The starting design is a 122-residue nanobody directed at TsaE, a tRNA threonylcarbamoyladenosine biosynthesis protein from Nautiliaceae. It sits against a largely helical patch of the target, using all three CDRs and part of its framework. All structures and binding outcomes described here come from computation rather than measurement.

Target sequence: MRIEVNSLEDLNKVTECIKKSGKNIVILSGTLGSGKTTLVKEFVKNEGLNDTVTSPTFAIQNIYADTVYHYDLYNKGSGEFLALGMLEELEKDGWHFLEWGEGLEEVLKTYGLDYLKIKITIDGNKRVYECLN

Starting nanobody sequence: EVQLVESGGGLVQPGGSLTLSCAASGFTFSSATLAWYRQAPGKKRELVAGITRRGLPFYMDSVKGRFTISRDNAKNSVYLQMNSLRAEDTAVYYCAALVRSPRNSNERVQYWGQGTLVTVSS

In silico complex, binder last:
């Protein structure tokens, strides 16, 4: 499903695609500033949570109300993610958002963990989200 | 009391091999992620290789294909087989164990050994 996002109402179509996917692990693919963290922020808000959402670029994991787990692999990469025991965190109930998580796709498949990939691209002045269920 | 004791370090020529061992006690070994880190003089400690509780190995690019990590849960031990050693592999190697806190399942504690020196030199 391809969604052009110009407003928060458009972004809610993406959050609904996530909820309908039947998958609770979400890989967010896109360049810096493409909208990965903004999507996580809107999702957390739509779940009725008041947590402040920031990308955990240096901490590797943020947890919002024990229900949404947010990861950023940009600086530390997949090796440090594994060394910090985060693969076992993905088995917990709740929603898991992995910014820059493409390097984990083979690991997730080997571990038997299903995931949804959301690809975010900038096309001119528009942000396009591909919900690849 | 948690203890991690490394052994197997030493002096080896370029192209040589060493096996590092780490004997662990004081925690449930089978539930921990194990890793080897190294620190060269004047550099920050860096991840070398690790192995998840289910036995999935992972490696940094610089050692992939040359180093092999393994664990033996019956002996509470983790091993690093180092082949095709290079001068840039010279470092103090540290065994590390990441253990989930029994009081807070969202909290993890990382324990470290004292290190074993590996020198790769002619």
């Amino acid at each position: 499903m391809r969604i052009e996002v110009n407003s928060l109402e458009d972004l809610n179509k993406v959050t609904e695609c996530i909820k309908k996917s039947g998958k609770n692990i979400v890989i967010l693919s896109g360049t810096l500033g493409s909208g990965k963290t903004t999507l996580v922020k809107e999702f957390v808000k739509n779940e009725g949570l008041n947590d402040t959402v920031t990308s955990p670029t240096f901490a590797i994991q943020n947890i919002y109300a024990d229900t949404v787990y947010h990861y950023d692999l940009y600086n530390k990469g997949s090796g440090e993610f594994l060394a910090l025991g985060m693969l076992e965190e993905l088995e917990k109930d709740g929603w898991h958002f992995l910014e820059w998580g493409e390097g984990l796709e083979e690991v997730l498949k080997t571990y038997g963990l299903d995931y949804l990939k959301i690809k975010i691209t900038i096309d001119g002045n528009k942000r396009v989200y591909e919900c690849l269920n | 009391e948690v203890q991690l004791v490394e052994s197997g370090g030493g002096l080896v020529q370029p192209g040589g091999s060493l096996t590092l061992s780490c004997a662990a006690s004081g925690f449930t070994f089978s539930s921990a992620t194990l890793a080897w880190y190294r620190q060269a003089p004047g550099k920050k400690r860096e991840l070398v290789a690790g192995i998840t509780r289910r036995g999935l190995p992972f490696y940094m690019d610089s050692v992939k294909g040359r180093f092999t990590i393994s664990r033996d849960n019956a002996k509470n031990s983790v091993y690093l087989q180092m082949n095709s050693l290079r001068a840039e592999d010279t470092a103090v190697y540290y065994c590390a164990a990441l253990v989930r806190s029994p009081r807070n399942s969202n909290e993890r504690v990382q324990y470290w050994g004292q290190g074993t020196l590996v020198t790769v030199s002619s």

Residues are numbered sequentially along each chain, not by an antibody scheme. The binder's T33, L47, F58 and L98 cover a nonpolar surface formed by target residues G79, L82, A83 and L84, while its R54 and L56 lie against target Y111. Arginines face the acidic part of the site: R53 and R54 in CDR2 form salt bridges with target E91, R53 also pairs with target E88, and R100 and R108 in CDR3 pair with target E89. The target's K92 gives a hydrogen bond to binder N106 and lies near the like charge of binder R100. Each variant is compared with the parent sequence, meaning the best design up to that point.

Changing R to L at position 108, in CDR3, leaves predicted affinity about the same. The arginine lies against target G85 and E89, with a hydrogen bond to the G85 backbone and a salt bridge to E89, whereas leucine only grazes target L84, G85, M86 and E89. The contacts do not explain why this loss costs so little. The parent sequence keeps R108.

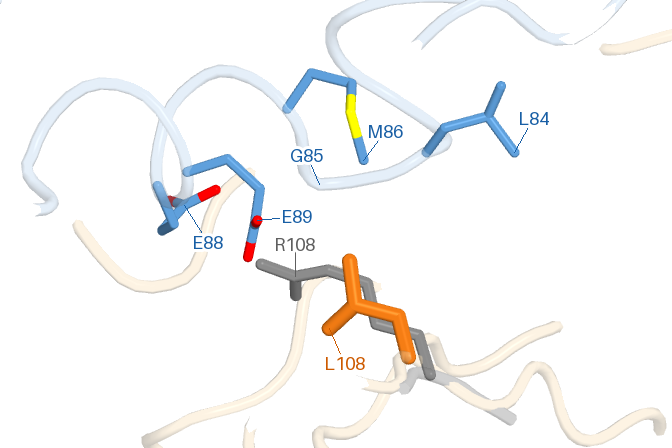
R (gray) to L (orange) at binder position 108, with target L84, G85, M86, E88 and E89 in blue. Here and below, any dashes link polar atoms that lie close in one sampled model; some don't hold up in repeat predictions, and the text doesn't count them.

The variant with F to L at position 58, in CDR2, is expected to be a much weaker binder. Phenylalanine rests on target G79, L82 and A83, and with leucine the nanobody can no longer be placed reliably. Glycine and alanine leave a shallow surface on a helix, which a broad ring plausibly covers better than a branched side chain. The change is dropped.

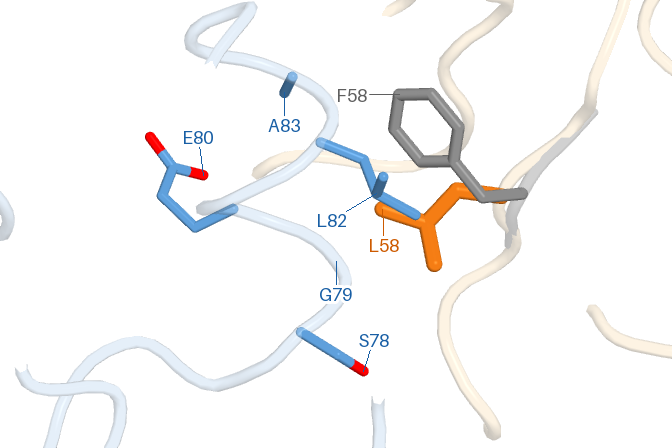
F to L at position 58, with the variant overlaid on the parent pose near target G79, L82 and A83.

With T to V at position 52, also in CDR2, the modelled interface improves. Threonine makes only glancing contact with target L87, E88 and Y111, while valine settles against Y111. Elsewhere, binder T33 loses its contact with target A83. Valine has nearly the shape of threonine but carries a methyl in place of the hydroxyl, which probably suits the nonpolar side chains nearby. V52 enters the parent sequence.

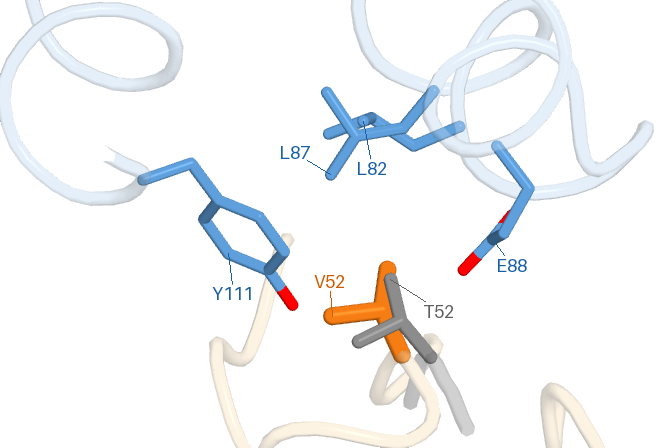
T to V at position 52, beside target L82, L87, E88 and Y111.

On this new parent, F to H at position 58 is predicted to destabilize the complex severely. No dependable binding pose emerges, so there are no histidine contacts to set against those of phenylalanine with target G79, L82 and A83. Histidine is flat but smaller and more polar, and is likely a poorer match for this nonpolar patch. F58 stays.

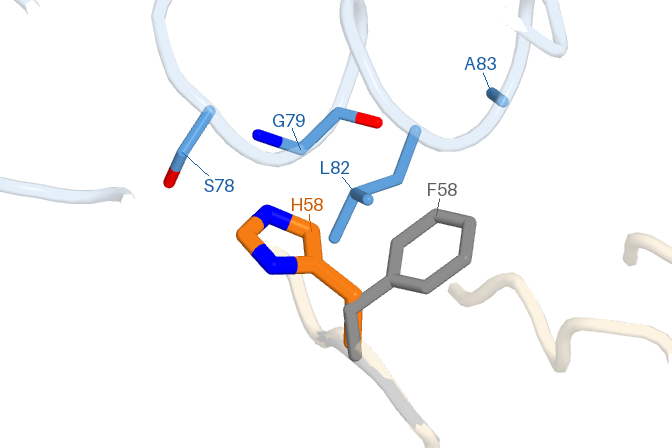
F to H at position 58, with the variant overlaid on the parent pose near target G79, L82 and A83.

Predicted affinity falls sharply on changing L to D at position 56, in CDR2. In the parent sequence this leucine leans on target V107, while the aspartate variant has no convincing placement on the target. A likely reason is that a short, charged side chain gives up the hydrophobic contact and is costly to remove from water. The leucine is retained.

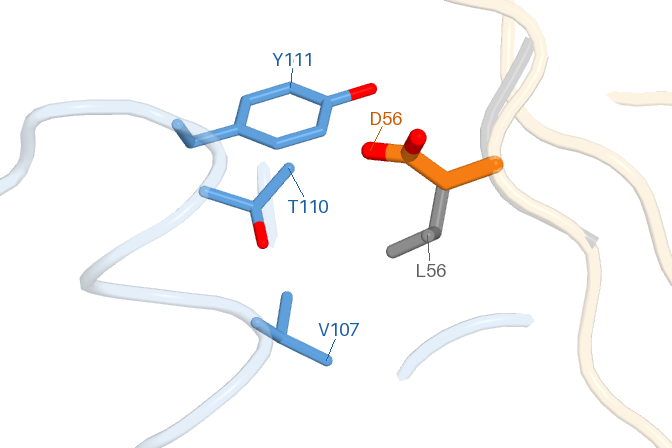
L to D at position 56, with the variant overlaid on the parent pose near target V107, T110 and Y111.

A change of L to S at position 98, in CDR3, is predicted to stabilize the complex greatly. Leucine simply rests against target L84; serine keeps that contact and adds a hydrogen bond to the L84 backbone. Binder T33 also regains target A83, and framework residue Y37 now meets target E80 and hydrogen-bonds to it. The smaller side chain may let this face of the nanobody sit closer, which would account for the gains away from the changed position. S98 is carried forward with V52.

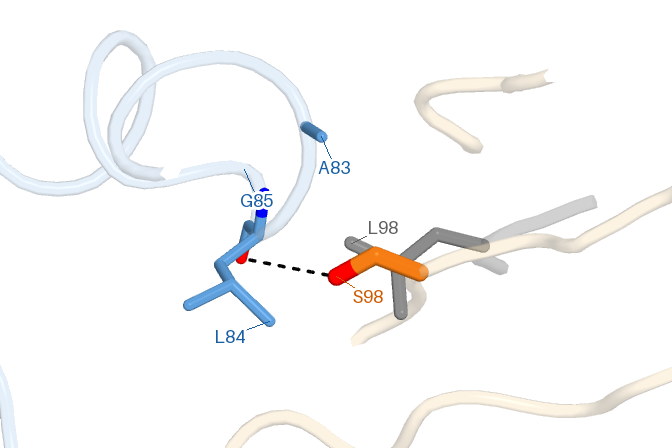
L to S at position 98, beside target A83, L84 and G85.

The modelled interface holds steady with R to S at position 53, in CDR2. In the current parent, arginine contacts target E88 and forms a salt bridge with target E91. Serine gives up the bridge but stays against E88, hydrogen-bonding to it through both side chain and backbone. These short-range bonds may offset the lost charge pair. The parent sequence is unchanged.

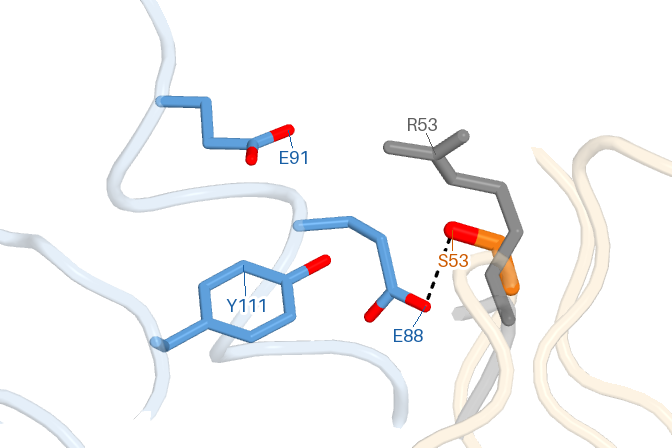
R to S at position 53, beside target E88, E91 and Y111.

In CDR1, T to V at position 33 gives a variant expected to bind about as well as its parent. Threonine touches target A83 and hydrogen-bonds to target E88. Valine cannot make that bond but spreads its contact over target A83, G85 and E88, and the backbone of binder N106 picks up a hydrogen bond to target K92. The trade appears even, and T33 remains.

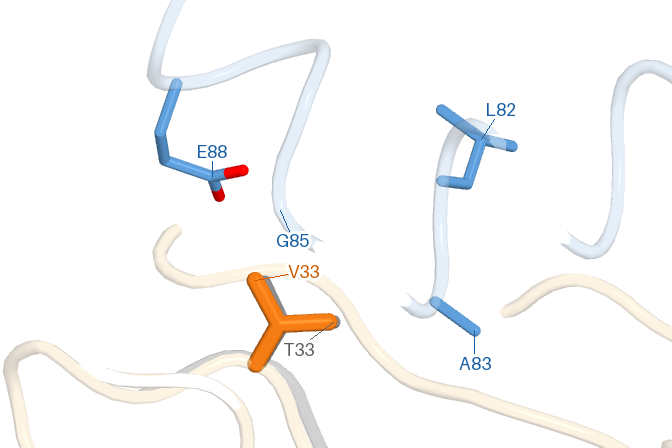
T to V at position 33, beside target L82, A83, G85 and E88.

When F to H at position 58 is made in the parent carrying S98, predicted affinity falls. Histidine stays against target G79 and L82 and hydrogen-bonds to the G79 backbone, but it loses the contact that phenylalanine makes with target A83. New contacts of binder T33 with target G85 and binder V52 with target L82 do not make up the difference. Full nonpolar coverage seems to be worth more here than a hydrogen bond, and the change is set aside.

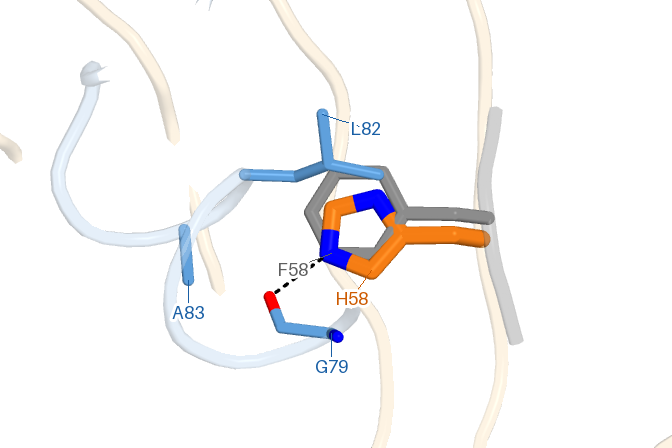
F to H at position 58, beside target G79, L82 and A83.

With V to K at position 52, the modelled interface deteriorates greatly. Valine, which in this parent lies against target L87, gives way to a lysine that contacts target E88, and the nanobody shifts on the target. The salt bridges from binder R53 to target E91 and from binder R100 to target E89 are lost, as is the contact of binder F58 with target G79. A long, charged side chain probably cannot fit where valine sits, even with a glutamate nearby. V52 is kept.

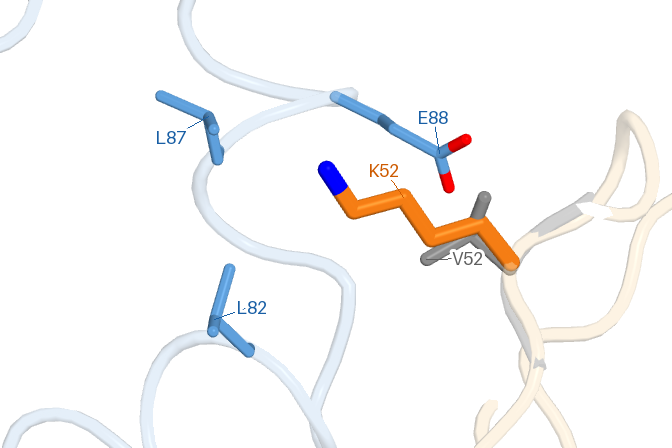
V to K at position 52, with the parent binder overlaid on the variant's pose near target L82, L87 and E88.

Changing N to S at position 106, in CDR3, has no clear effect on predicted affinity. Asparagine now only brushes target I63, D66, E89 and K92, and serine brushes K92 alone. The position seems to lie at the rim of the interface, where a shorter side chain has little to lose. The change is not adopted.

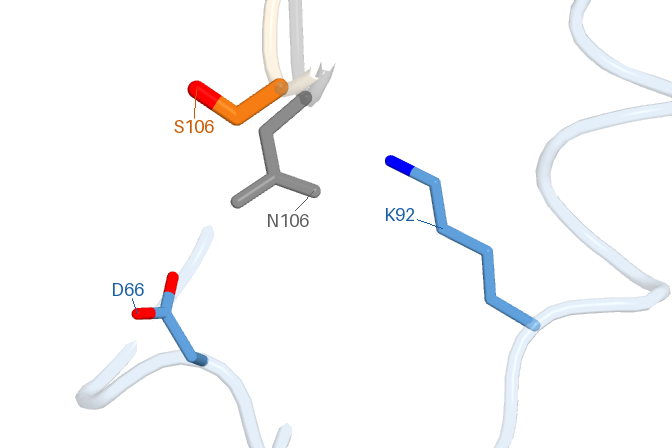
N to S at position 106, with target D66 and K92.

Made in the parent carrying V52 and S98, F to L at position 58 is expected to give a weaker binder. Leucine reaches target G79 and L82 but not A83, although binder T33 gains a contact with target G85. Histidine misses the same alanine, which suggests that the value of phenylalanine lies in spanning the whole patch. Both replacements cost less here than in earlier parents, perhaps because the contacts that come with S98 help hold the pose. The parent sequence retains F58.

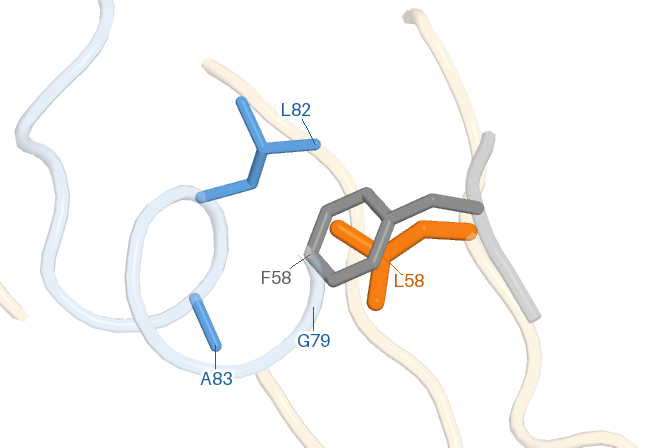
F to L at position 58, beside target G79, L82 and A83.

The change of R to W at position 108 is predicted to destabilize the complex. Tryptophan covers target G85, M86 and E89 as arginine does in this parent, but lacks its salt bridge to E89 and its hydrogen bond to the target L84 backbone. Binder S98 gains a hydrogen bond to the target A83 backbone, yet CDR2 loosens: V52 leaves target L87, R53 loses its salt bridge to target E91, and F58 leaves target G79. The bulky ring may be accommodated at the expense of that loop. The variant is not taken forward.

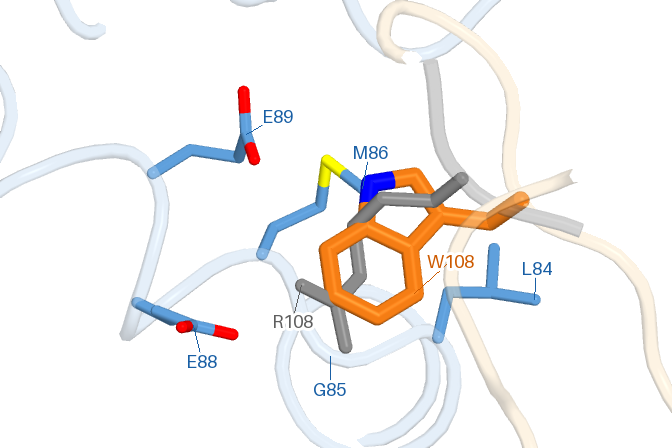
R to W at position 108, beside target L84, G85, M86, E88 and E89.

Predicted affinity is essentially unaltered by N to G at position 106. The faint contacts of asparagine with target I63, D66, E89 and K92 give way to a hydrogen bond between the glycine backbone and K92. The side chain thus appears dispensable, but removing it brings no clear gain, and N106 stays.

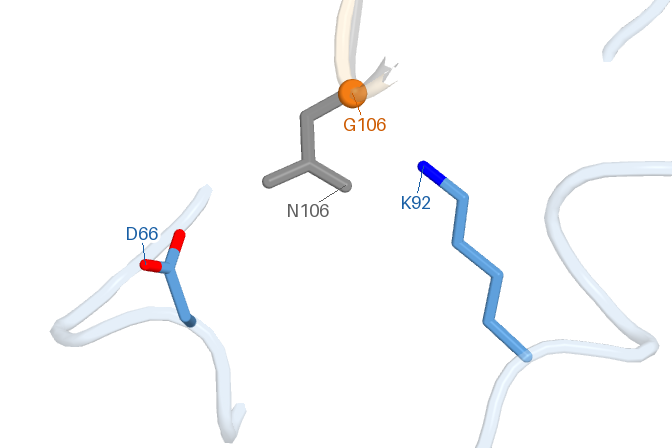
N to G at position 106, with target D66 and K92.

Next door in CDR3, S to R at position 105 neither improves nor worsens the modelled interface appreciably. Serine and arginine alike come only marginally within reach of target K92. The added positive charge probably stays in solvent, with no partner and little repulsion. The parent sequence keeps its serine.

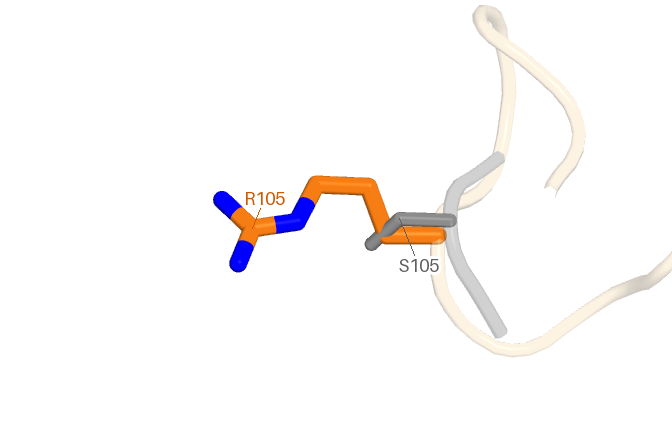
S to R at position 105, with no target residue near enough to be drawn.

A variant with Q to V at position 110, in CDR3, is expected to bind much like the parent. Glutamine skims target A83 and L84, valine skims only L84, and binder R108 loses its contact with target M86. Neither side chain seems engaged enough for its polarity to matter, and Q110 is left in place.

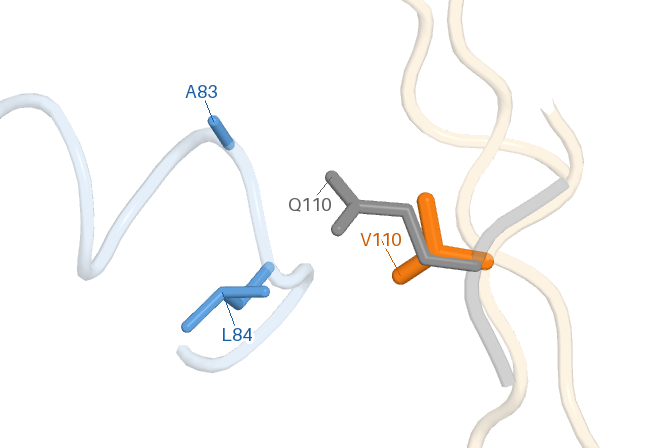
Q to V at position 110, with target A83 and L84.

On changing R to Y at position 108, predicted affinity falls. Tyrosine preserves the contacts with target G85, M86 and E89, but offers E89 a hydrogen bond instead of a salt bridge and loses the bond to the target L84 backbone. Lost charge may not be the whole explanation, since leucine is tolerated here in the starting design. Either aromatic bulk fits poorly, or the arginine matters more once V52 and S98 are present. R108 is retained.

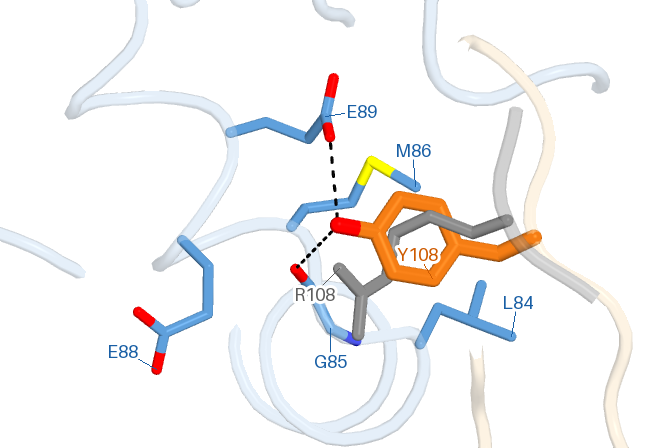
R to Y at position 108, beside target L84, G85, M86, E88 and E89.

The best design overall carries T to V at position 52 and L to S at position 98. It is expected to be a much stronger binder than the starting design, although its interface is predicted with only moderate confidence.

Final nanobody sequence: EVQLVESGGGLVQPGGSLTLSCAASGFTFSSATLAWYRQAPGKKRELVAGIVRRGLPFYMDSVKGRFTISRDNAKNSVYLQMNSLRAEDTAVYYCAASVRSPRNSNERVQYWGQGTLVTVSS

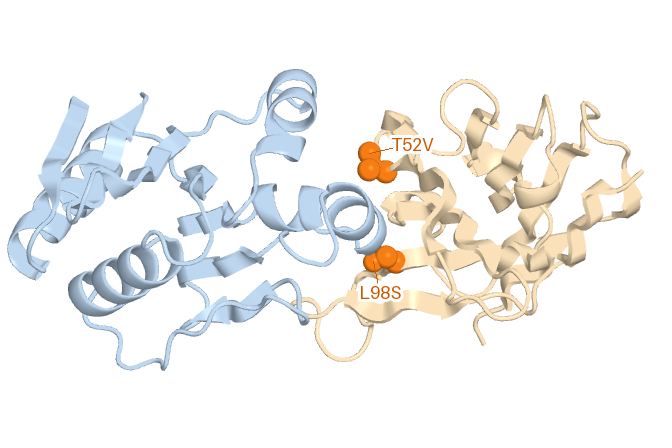
The whole final complex, with the target in pale blue, the binder in pale orange and the side chains of binder V52 and S98 as orange spheres.

For this target, the predictions favor a binder that fits closely over the nonpolar surface around target G79, L82, A83 and L84 and offers polar partners to the neighbouring glutamates. Binder position 58 does best with phenylalanine, which spans target G79, L82 and A83, alongside framework L47. Position 52 favors a compact nonpolar side chain against target L87, and position 56 is well served by leucine against target V107 and T110. At position 98 a small serine is much preferred to leucine; it bonds to the target L84 backbone and comes with contact between binder Y37 and target E80. Binder arginines 53, 54, 100 and 108 pair with target E91 and E89, although hydrogen bonds from serine can stand in at 53.

The predictions argue against charge at the nonpolar positions (lysine at 52, aspartate at 56), smaller or more polar residues at 58, and large aromatics at 108. Binder positions 33, 105, 106 and 110 tolerate the changes tried, with no clear gain in predicted affinity.